An antibody Fv against a Pseudomonas DUF3305 protein

The binder covers a face of β-strands and neighbouring loops on a DUF3305 domain-containing protein from Pseudomonas. Small and nonpolar residues make up part of this surface, and beside them runs a mostly acidic stretch interspersed with arginine.

The target, possibly one domain of the full protein: MKKLEFELQPLRVPSDWTITINNLYEIELTPETAHWFSSSVLLGGARQSTGYCFDSRVEPEGDPKGEFVVEFLTIKYDRKGEPIGDSAKTLEIFRTTCKKKYIEKIEQYMREN

The starting Fv: VH: QVQLQESGPGLVKPSETLSLTCTVSGFPISDYKLHWVRQAPGKGLEWLGVIYPFGFAFYNTPFTSRLTISVDTSKNQFSLKLSSVTAADTAVYYCARQEGSYLEHWGQGTLVTVSS VL: EIVLTQSPDFQSVTPKEKVTITCRASQSVSNSLHWYQQKPDQSPKLLIKHADRLASGIPSRFSGSGSGTDFTLTINSLEAEDAATYYCQQHYGILFTFGQGTKLEIK

Structure prediction before any mutation:
């Protein structure tokens, strides 16, 4: 199946959050759709003004029984808007087999940070 | 087809900055996490760091003060700079693309020698 | 930081023997443990992903097992071309780590 055959998953994205990469489609993880969940980044985003960001994937990649894995972190930016190396700090690593909980957790994170 | 290729000077003087570039083709560089790994002669693989699609890098702990990884999406390149090098930084340097949680696509590697 | 310790560091082996290499993680990595083969003067080659899944094009004499902290790579009938150095690698946390390597040589 081609990615163009499905719509991207609707997300509630607060202002000044940027979705930096989006390979998350409005489909469930099943044996028939699993290859749509094989990207090393499924959904990633950042709010540069606060330094909060996240990155996610399915582990194992493209596995219909896989877990959604989300890394929640902070980074600092310099006055030119470039990320400062070694400023990254992991806040949480969240794992779930439930796509709904995965989306809700990311949306909550974006709302609260 | 996915390809990665390291390039840069093969000889660097002690205390100077080692600078390498990885040129990629066959994929959009902005869609992947990209890594540098090195291997001193006769030694094991040493992970140096990764750069994320949003342009932020994580570095292995011993390198946090000396290492910079950056990306130039317009050139399909990402780079490594390692400052204040010594003979201990002599190694083959590899670039690699992450799939899932592993590195499936590697460059051929480039030897960098740190010597007077 | 998650440390991966391989055993043995070195093994001299005879063709057609069964060879076992272990990797122990300092804390659980679930199934996020992968194996690489590296021949002299070559880039590492992905061999096993997610503890027990063969990478594309890898002969069935290679297999992997384990989860959590204890992992095993097995070569069920060693061939001469399997003389190489083998590395385990994890990415359960933010950072990547490699084991120190296991070198197999033919007797």
């Amino acid at each position: 199946m081609k990615k163009l055959e499905f719509e991207l998953q609707p997300l509630r994205v607060p202002s000044d959050w940027t979705i930096t990469i989006n390979n998350l489609y409005e489909i469930e993880l099943t044996p028939e759709t699993a290859h749509w969940f094989s990207s090393s980044v499924l959904l990633g985003g950042a709010r540069q003004s606060t330094g909060y960001c996240f990155d996610s994937r399915v582990e194992p990649e493209g596995d219909p029984k896989g877990e959604f894995v989300v890394e929640f972190l902070t980074i600092k930016y310099d006055r030119k808007g470039e990320p400062i190396g070694d400023s990254a700090k992991t806040l949480e690593i969240f794992r779930t087999t439930c796509k709904k909980k995965y989306i809700e957790k990311i949306e909550q994170y974006m709302r609260e940070n | 087809q996915v390809q990665l290729q390291e390039s840069g000077p093969g000889l660097v003087k002690p205390s100077e900055t080692l600078s390498l570039t990885c040129t990629v083709s066959g994929f959009p560089i902005s869609d992947y996490k990209l890594h540098w790994v090195r291997q001193a002669p006769g030694k094991g693989l040493e992970w140096l760091g990764v750069i994320y699609p949003f342009g932020f890098a994580f570095y292995n702990t011993p390198f946090t003060s000396r290492l910079t990884i950056s990306v130039d999406t317009s050139k399909n390149q990402f780079s490594l700079k390692l400052s204040s090098v010594t003979a201990a930084d002599t190694a083959v340097y590899y670039c690699a693309r992450q799939e899932g949680s592993y590195l499936e696509h590697w460059g051929q590697g480039t030897l960098v020698t740190v010597s007077s | 930081e998650i440390v991966l310790t391989q055993s043995p560091d070195f093994q001299s082996v005879t063709p057609k023997e069964k060879v076992t290499i272990t990797c122990r993680a300092s804390q659980s990595v679930s199934n996020s443990l992968h194996w690489y083969q590296q021949k002299p003067d070559q880039s590492p080659k992905l061999l096993i992903k997610h503890a027990d899944r063969l990478a594309s094009g890898i002969p069935s004499r290679f297999s992997g097992s384990g989860s959590g902290t204890d992992f095993t790579l097995t070569i069920n009938s060693l061939e001469a071309e399997d003389a190489a150095t083998y590395y385990c690698q994890q990415h359960y946390g933010i950072l990547f780590t490699f084991g120190q390597g296991t070198k197999l040589e033919i007797k």

HC and LC mark the binder's heavy and light chains, and numbering runs sequentially along each chain instead of following an antibody scheme. All structures, and all verdicts on whether a substitution strengthens, weakens or maintains binding, are computed rather than measured.

At the start, the aromatic residues of CDR-H2 lie across target residues including Thr20, Cys53, Leu73 and Ala88. HC Lys33, LC Lys49 and LC Arg53 form salt bridges with target Asp55, Glu61 and Asp63 respectively, while CDR-H3 hydrogen-bonds to target Glu59 and Glu61. Each candidate is made from the running best, initially this design, and compared with it.

The first candidate, LC p.Ser32Arg, ranks far worse than the start. The serine, in CDR-L1, only grazes target Glu59. Arginine might seem a natural partner for that carboxylate, but the complex cannot be modelled reliably with it, so there are no new contacts to explain the result.

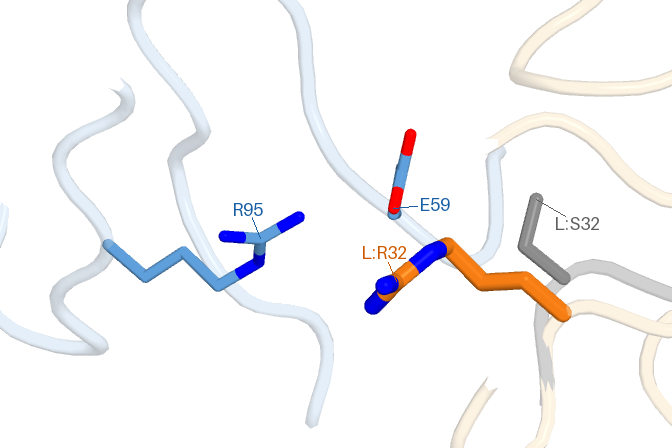
LC p.Ser32Arg is shown with the old side chain in gray, the new one in orange, and target Glu59 and Arg95 in blue. In every panel, a dashed line is a polar contact in that particular model; the discussion ignores those that don't recur across predictions.

HC p.Lys33Tyr, in CDR-H1, also scores far below the start. The lysine pairs with target Asp55, despite the like charge of target Arg57 nearby. With tyrosine, no dependable arrangement of the complex emerges. Loss of the salt bridge is a plausible cause, though the ring's bulk could also matter.

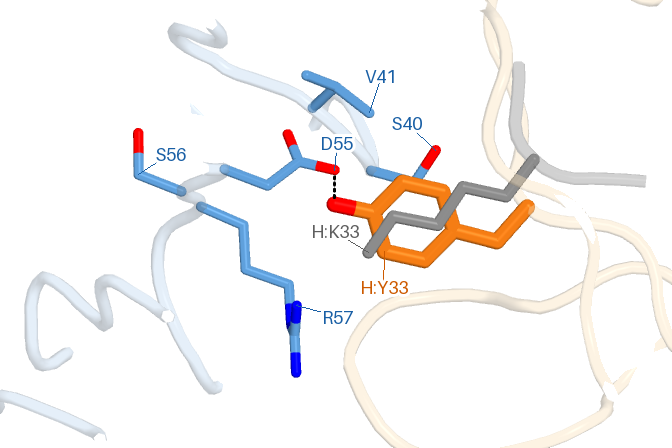
HC p.Lys33Tyr appears with target Ser40, Val41, Asp55 and Arg57.

LC p.Ser32Thr ranks better and becomes the running best. Threonine rests against target Glu59, which serine hardly reached, while LC His50 stops packing there. It keeps the hydroxyl and adds only a methyl group, which suggests that this site accepts a little extra volume but not something as long and charged as arginine.

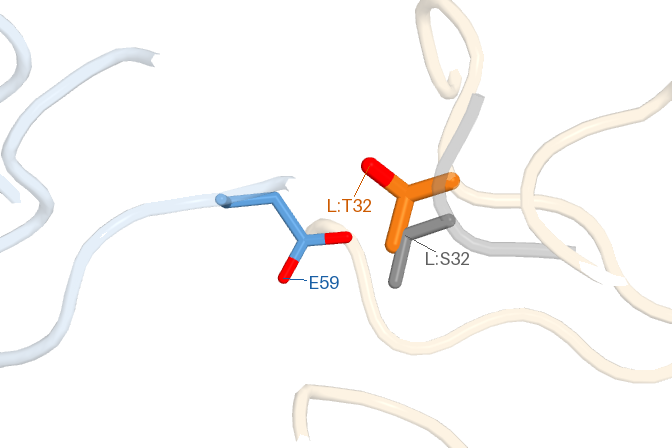
LC p.Ser32Thr is drawn beside target Glu59.

With LC p.Ile94Arg, in CDR-L3, the design scores below the running best. Isoleucine sits against target Glu71, whereas arginine only brushes that residue and target Thr90, forming no salt bridge. A compact, branched side chain seems to fit better here than a flexible one of complementary charge.

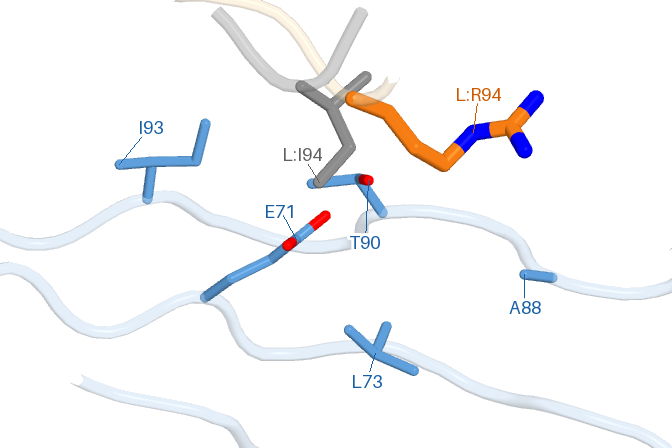
LC p.Ile94Arg is shown near target Glu71, Leu73, Thr90 and Ile93.

HC p.Ser101Ala, in CDR-H3, ranks worse. Removing the hydroxyl removes the hydrogen bond to target Glu59, leaving alanine in faint contact with target Arg57 and Glu59. That bond is the likeliest cost, although some CDR-H2 packing disappears too.

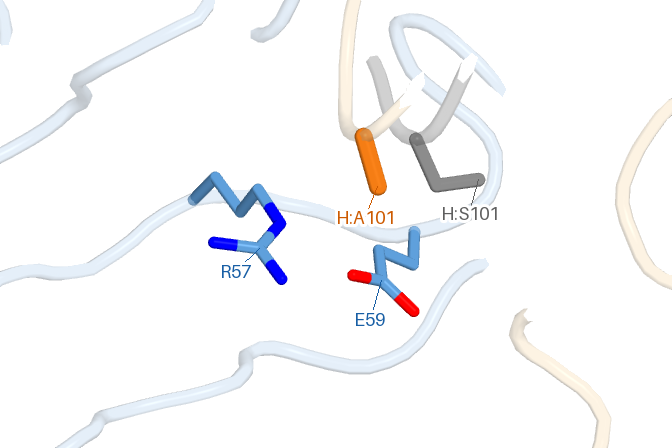
HC p.Ser101Ala appears with target Arg57 and Glu59.

HC p.Ser101Ala + p.Glu104Gly likewise scores below the running best. The serine's bond to target Glu59 is again missing, and HC position 104 has no lasting contact with the target as either glutamate or glycine. New contacts from HC Lys33 and Gln98 to target Ser40 apparently fail to offset the losses, which include LC hydrogen bonds to target Glu59 and Arg95.

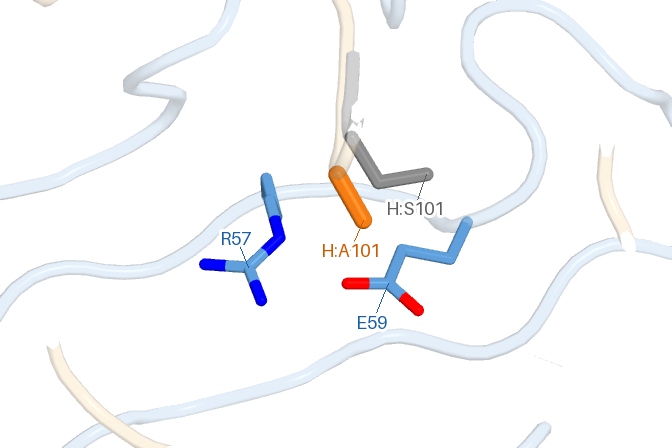
HC p.Ser101Ala, from this pair, is drawn with target Arg57 and Glu59.

HC p.Tyr102Arg ranks about level with the running best and is not carried forward. The CDR-H3 tyrosine lies against target Glu61 and hydrogen-bonds to it. Arginine offers a salt bridge instead, while LC His50 loses its own bond to that glutamate. The exchange appears roughly even.

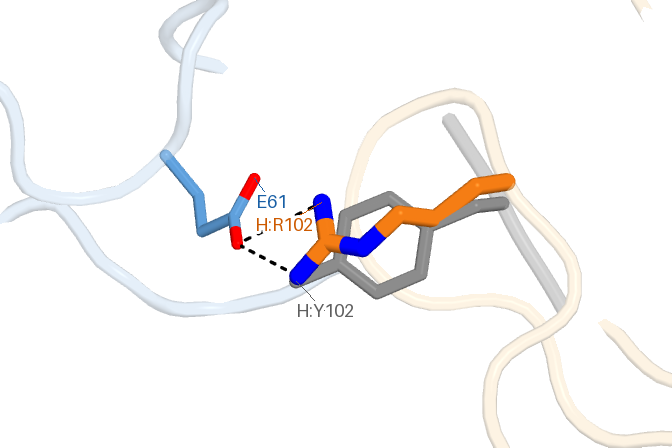
HC p.Tyr102Arg is shown beside target Glu61.

The candidate HC p.Phe58His + LC p.His50Pro ranks worse. In CDR-H2, phenylalanine's packing against target Leu73, Ala88 and Lys89 gives way to a histidine hydrogen bond with target Glu71. In CDR-L2, proline touches target Pro60 and Glu61 but cannot donate the hydrogen bonds that histidine made to target Glu59 and Glu61. Either substitution, or both, could be responsible.

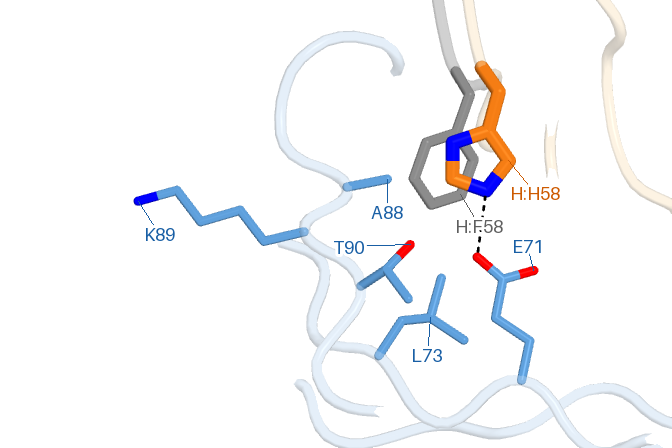
HC p.Phe58His appears among target Glu71, Leu73, Ala88 and Lys89.

HC p.Pro53Tyr scores above the running best and is carried forward alongside LC Thr32. The CDR-H2 proline touches target Ile21 and Val41. Tyrosine keeps those contacts, extends to target Thr20, Gly44 and Asp55, and hydrogen-bonds to the aspartate. A broad ring with a polar tip seems well suited to a spot where nonpolar surface meets a carboxylate.

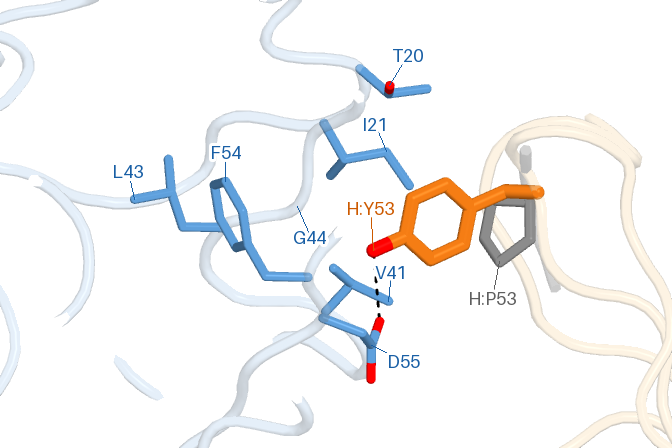
HC p.Pro53Tyr is drawn with target Thr20, Ile21, Val41, Gly44 and Asp55.

LC p.Arg53Ile, in CDR-L2, ranks far worse. Isoleucine still leans on target Pro60, as arginine did, but cannot form the salt bridge to target Asp63. This points to the charge as the valuable feature, although the hydrogen bond from HC Tyr52 to target Glu71 is also lost.

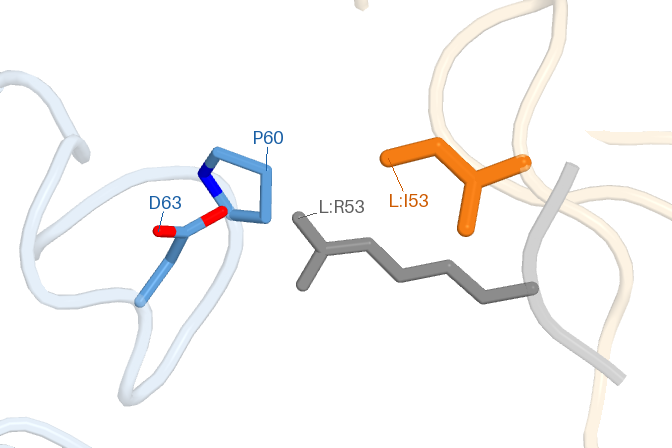
LC p.Arg53Ile is shown with target Pro60 and Asp63.

LC p.His34Met scores below the running best. The CDR-L1 histidine only skims target Glu59, and methionine makes no consistent contact with the target. HC Lys33 and Phe58 lose some packing elsewhere, but the local contacts do not explain the outcome.

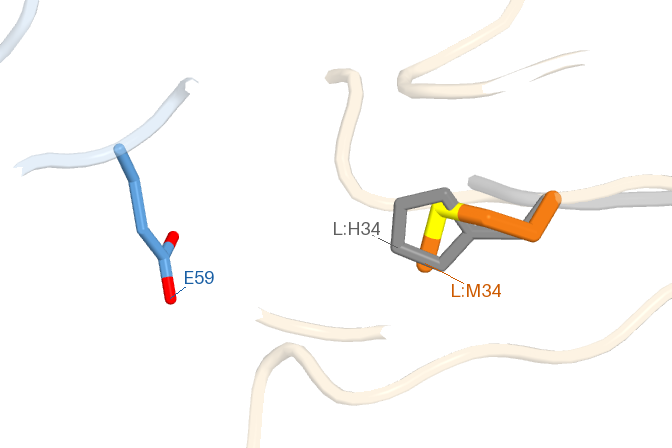
LC p.His34Met appears near target Glu59.

Together, HC p.Tyr59Arg + p.Ser101Arg rank far worse. HC Tyr59 lies against target Gly85 and Asp86, whereas its replacement scarcely reaches the aspartate. HC Arg101 turns serine's hydrogen bond with target Glu59 into a salt bridge, but brings its charge close to target Arg57 and Arg95. Repulsion and lost packing may both contribute, and this pair cannot separate them.

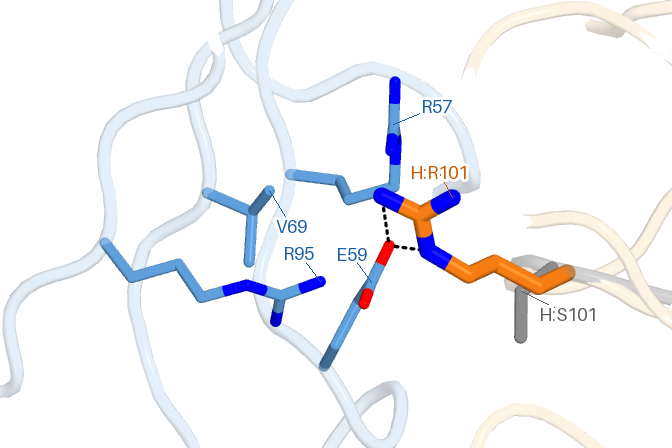
HC p.Ser101Arg is drawn with target Arg57, Glu59 and Arg95.

HC p.Tyr53Leu scores far below the running best. Leucine keeps contact with target Thr20, Ile21 and Gly44, but gives up Val41 and both the packing and the hydrogen bond at Asp55. HC Tyr52 switches its hydrogen bond from target Glu71 to Asp55. Nonpolar bulk alone seems a poor replacement for tyrosine's reach and hydroxyl.

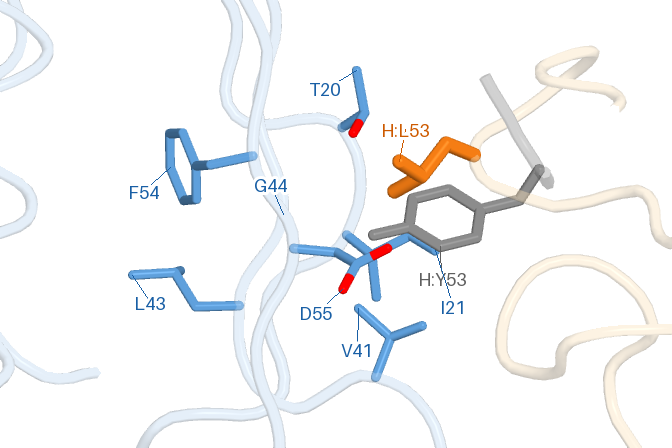
HC p.Tyr53Leu is shown among target Thr20, Ile21, Val41, Gly44 and Asp55.

HC p.Tyr32Trp + p.Gly100Asn ranks better, and both substitutions join the running best. In CDR-H1, tryptophan rests on target Ser40 as tyrosine did. In CDR-H3, glycine had only glancing contacts, whereas asparagine hydrogen-bonds through its backbone to target Ser40, bonds to the backbone of target Val58 and lies against target Glu61. Meanwhile, LC Thr32 gains a hydrogen bond to target Glu59 as HC Ser101 loses its own. The asparagine offers the more visible explanation, but neither substitution is tested alone.

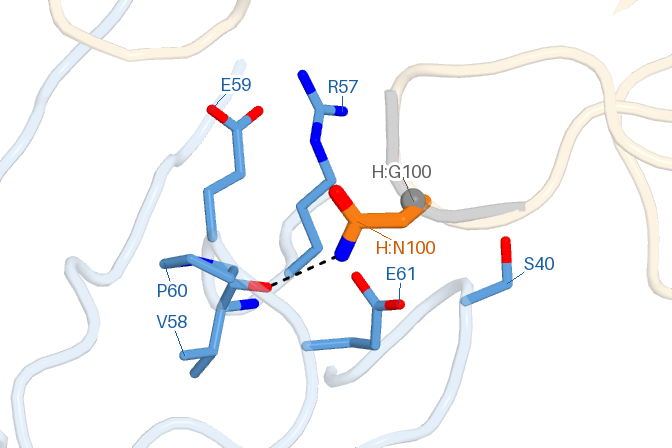
HC p.Gly100Asn appears with target Ser40, Arg57, Val58 and Glu61.

With HC p.Phe54Arg, the design ranks far worse. This CDR-H2 phenylalanine covers target Thr20, Gly44, Gly45, Ala46, Cys53 and Phe54, of which arginine retains only Thr20. Neighbouring HC Tyr53 also loses some packing. Glycine and alanine leave a strand's surface open to a flat ring, and this uncharged patch probably offers little compensation for taking a charged group out of water.

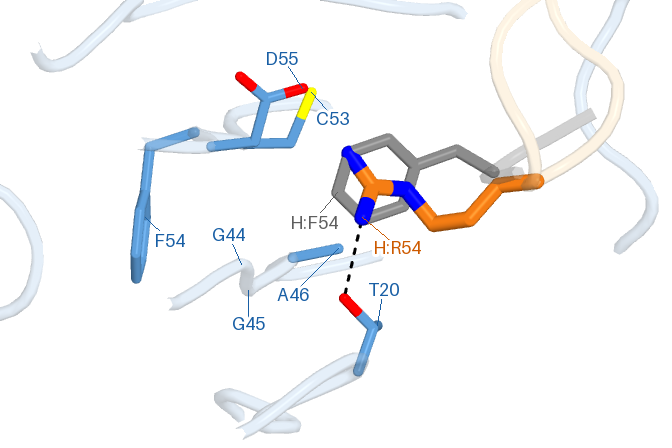
HC p.Phe54Arg is drawn with target Thr20, Gly44, Gly45, Ala46, Cys53 and Phe54.

HC p.Tyr53Val + p.Phe54Val scores below the running best. Of the surface the rings covered, HC Val53 reaches only target Ile21, and HC Val54 only target Ala46 and Cys53. The hydrogen bond to target Asp55 goes too. Valine is presumably too short, though the cost cannot be divided between the positions.

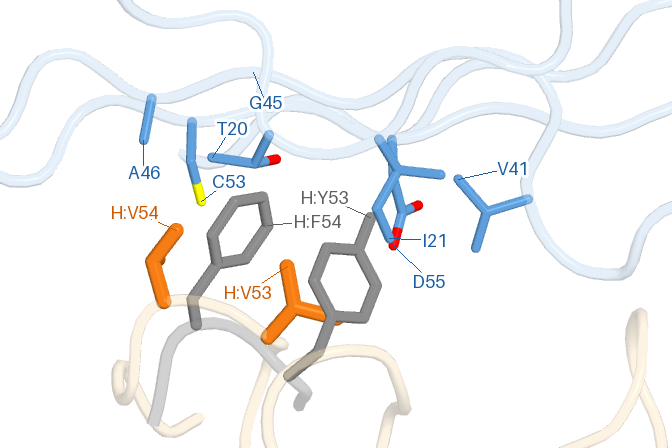
HC p.Tyr53Val + p.Phe54Val is shown with target Thr20, Ile21, Val41, Ala46, Cys53 and Asp55.

HC p.Trp32Tyr + LC p.Ile94Arg ranks worse. The restored tyrosine still touches target Ser40, although HC Asn100 loses its backbone bond there. Arginine trades isoleucine's contact with target Glu71 for one with target Thr90. Since that substitution already ranked worse alone, this result does not establish that tryptophan is preferable to tyrosine.

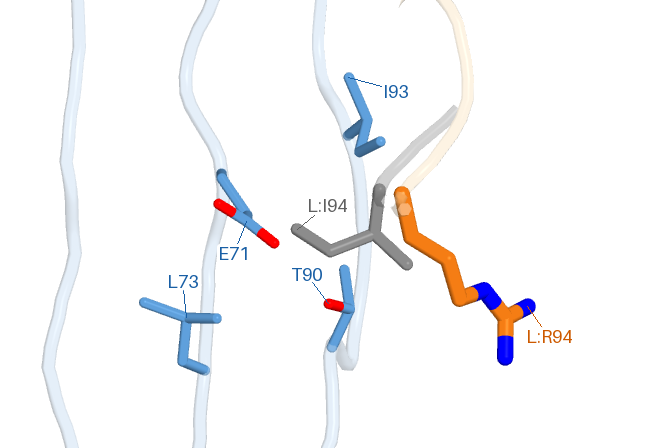
LC p.Ile94Arg appears with target Glu71, Leu73, Thr90 and Ile93.

HC p.Phe54Ser scores below the running best. Serine makes only fleeting contact with target Thr20 and Pro83, giving up the patch that phenylalanine covered, and HC Phe56 loses contact with target Ala88. As with arginine and valine, the missing ring is the likely reason.

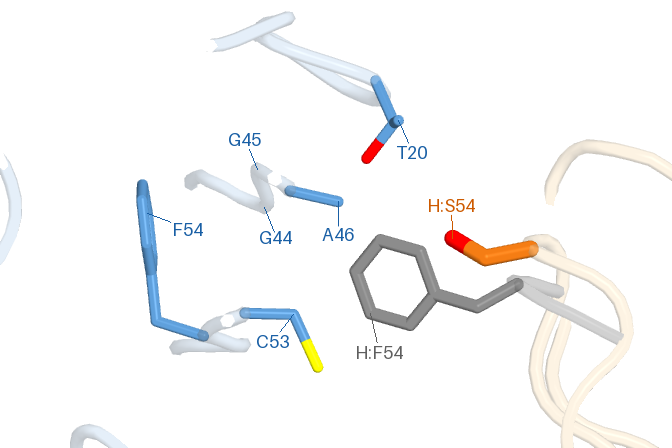
HC p.Phe54Ser is drawn with target Thr20, Gly44, Gly45, Ala46, Cys53 and Phe54.

The best design overall carries HC p.Tyr32Trp + p.Pro53Tyr + p.Gly100Asn and LC p.Ser32Thr. It ranks far better than the start, and its interface is predicted with confidence.

Its sequence: VH: QVQLQESGPGLVKPSETLSLTCTVSGFPISDWKLHWVRQAPGKGLEWLGVIYYFGFAFYNTPFTSRLTISVDTSKNQFSLKLSSVTAADTAVYYCARQENSYLEHWGQGTLVTVSS VL: EIVLTQSPDFQSVTPKEKVTITCRASQSVSNTLHWYQQKPDQSPKLLIKHADRLASGIPSRFSGSGSGTDFTLTINSLEAEDAATYYCQQHYGILFTFGQGTKLEIK

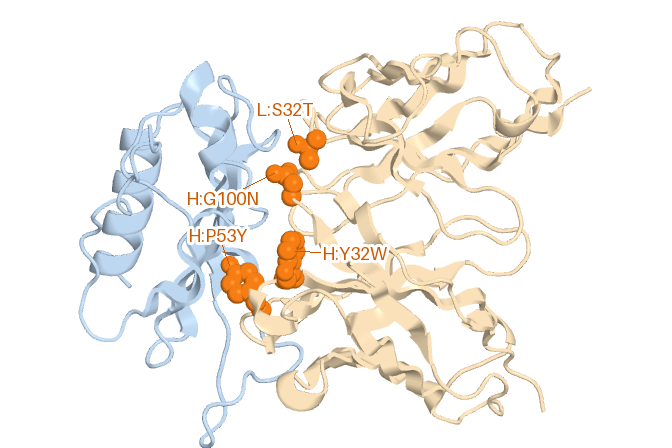
The whole final complex shows the target in pale blue and the binder in pale orange, with side chains that differ from the start as orange spheres.

The predictions favor aromatic side chains in CDR-H2 over the target's strands: tyrosine at HC 53, spanning target Ile21, Val41 and Asp55, and phenylalanine at HC 54, over the patch around target Gly45. Along the acidic stretch, they favor keeping HC Lys33 opposite target Asp55 and LC Arg53 opposite target Asp63, with small hydroxyl-bearing residues, LC Thr32 and HC Ser101, near target Glu59. Isoleucine suits LC 94, and HC 102 accepts tyrosine or arginine against target Glu61. HC Trp32 and Asn100 are supported only as a pair, as is keeping HC Phe58 and LC His50.

The predictions disfavor replacing the rings at HC 53 and 54 with smaller side chains, putting arginine on the uncharged patch, and removing the salt bridges to target Asp55 and Asp63. They also give no support to adding arginine simply because a carboxylate is near: no candidate that introduces one ranks better, and target Glu59 has arginine neighbours of its own.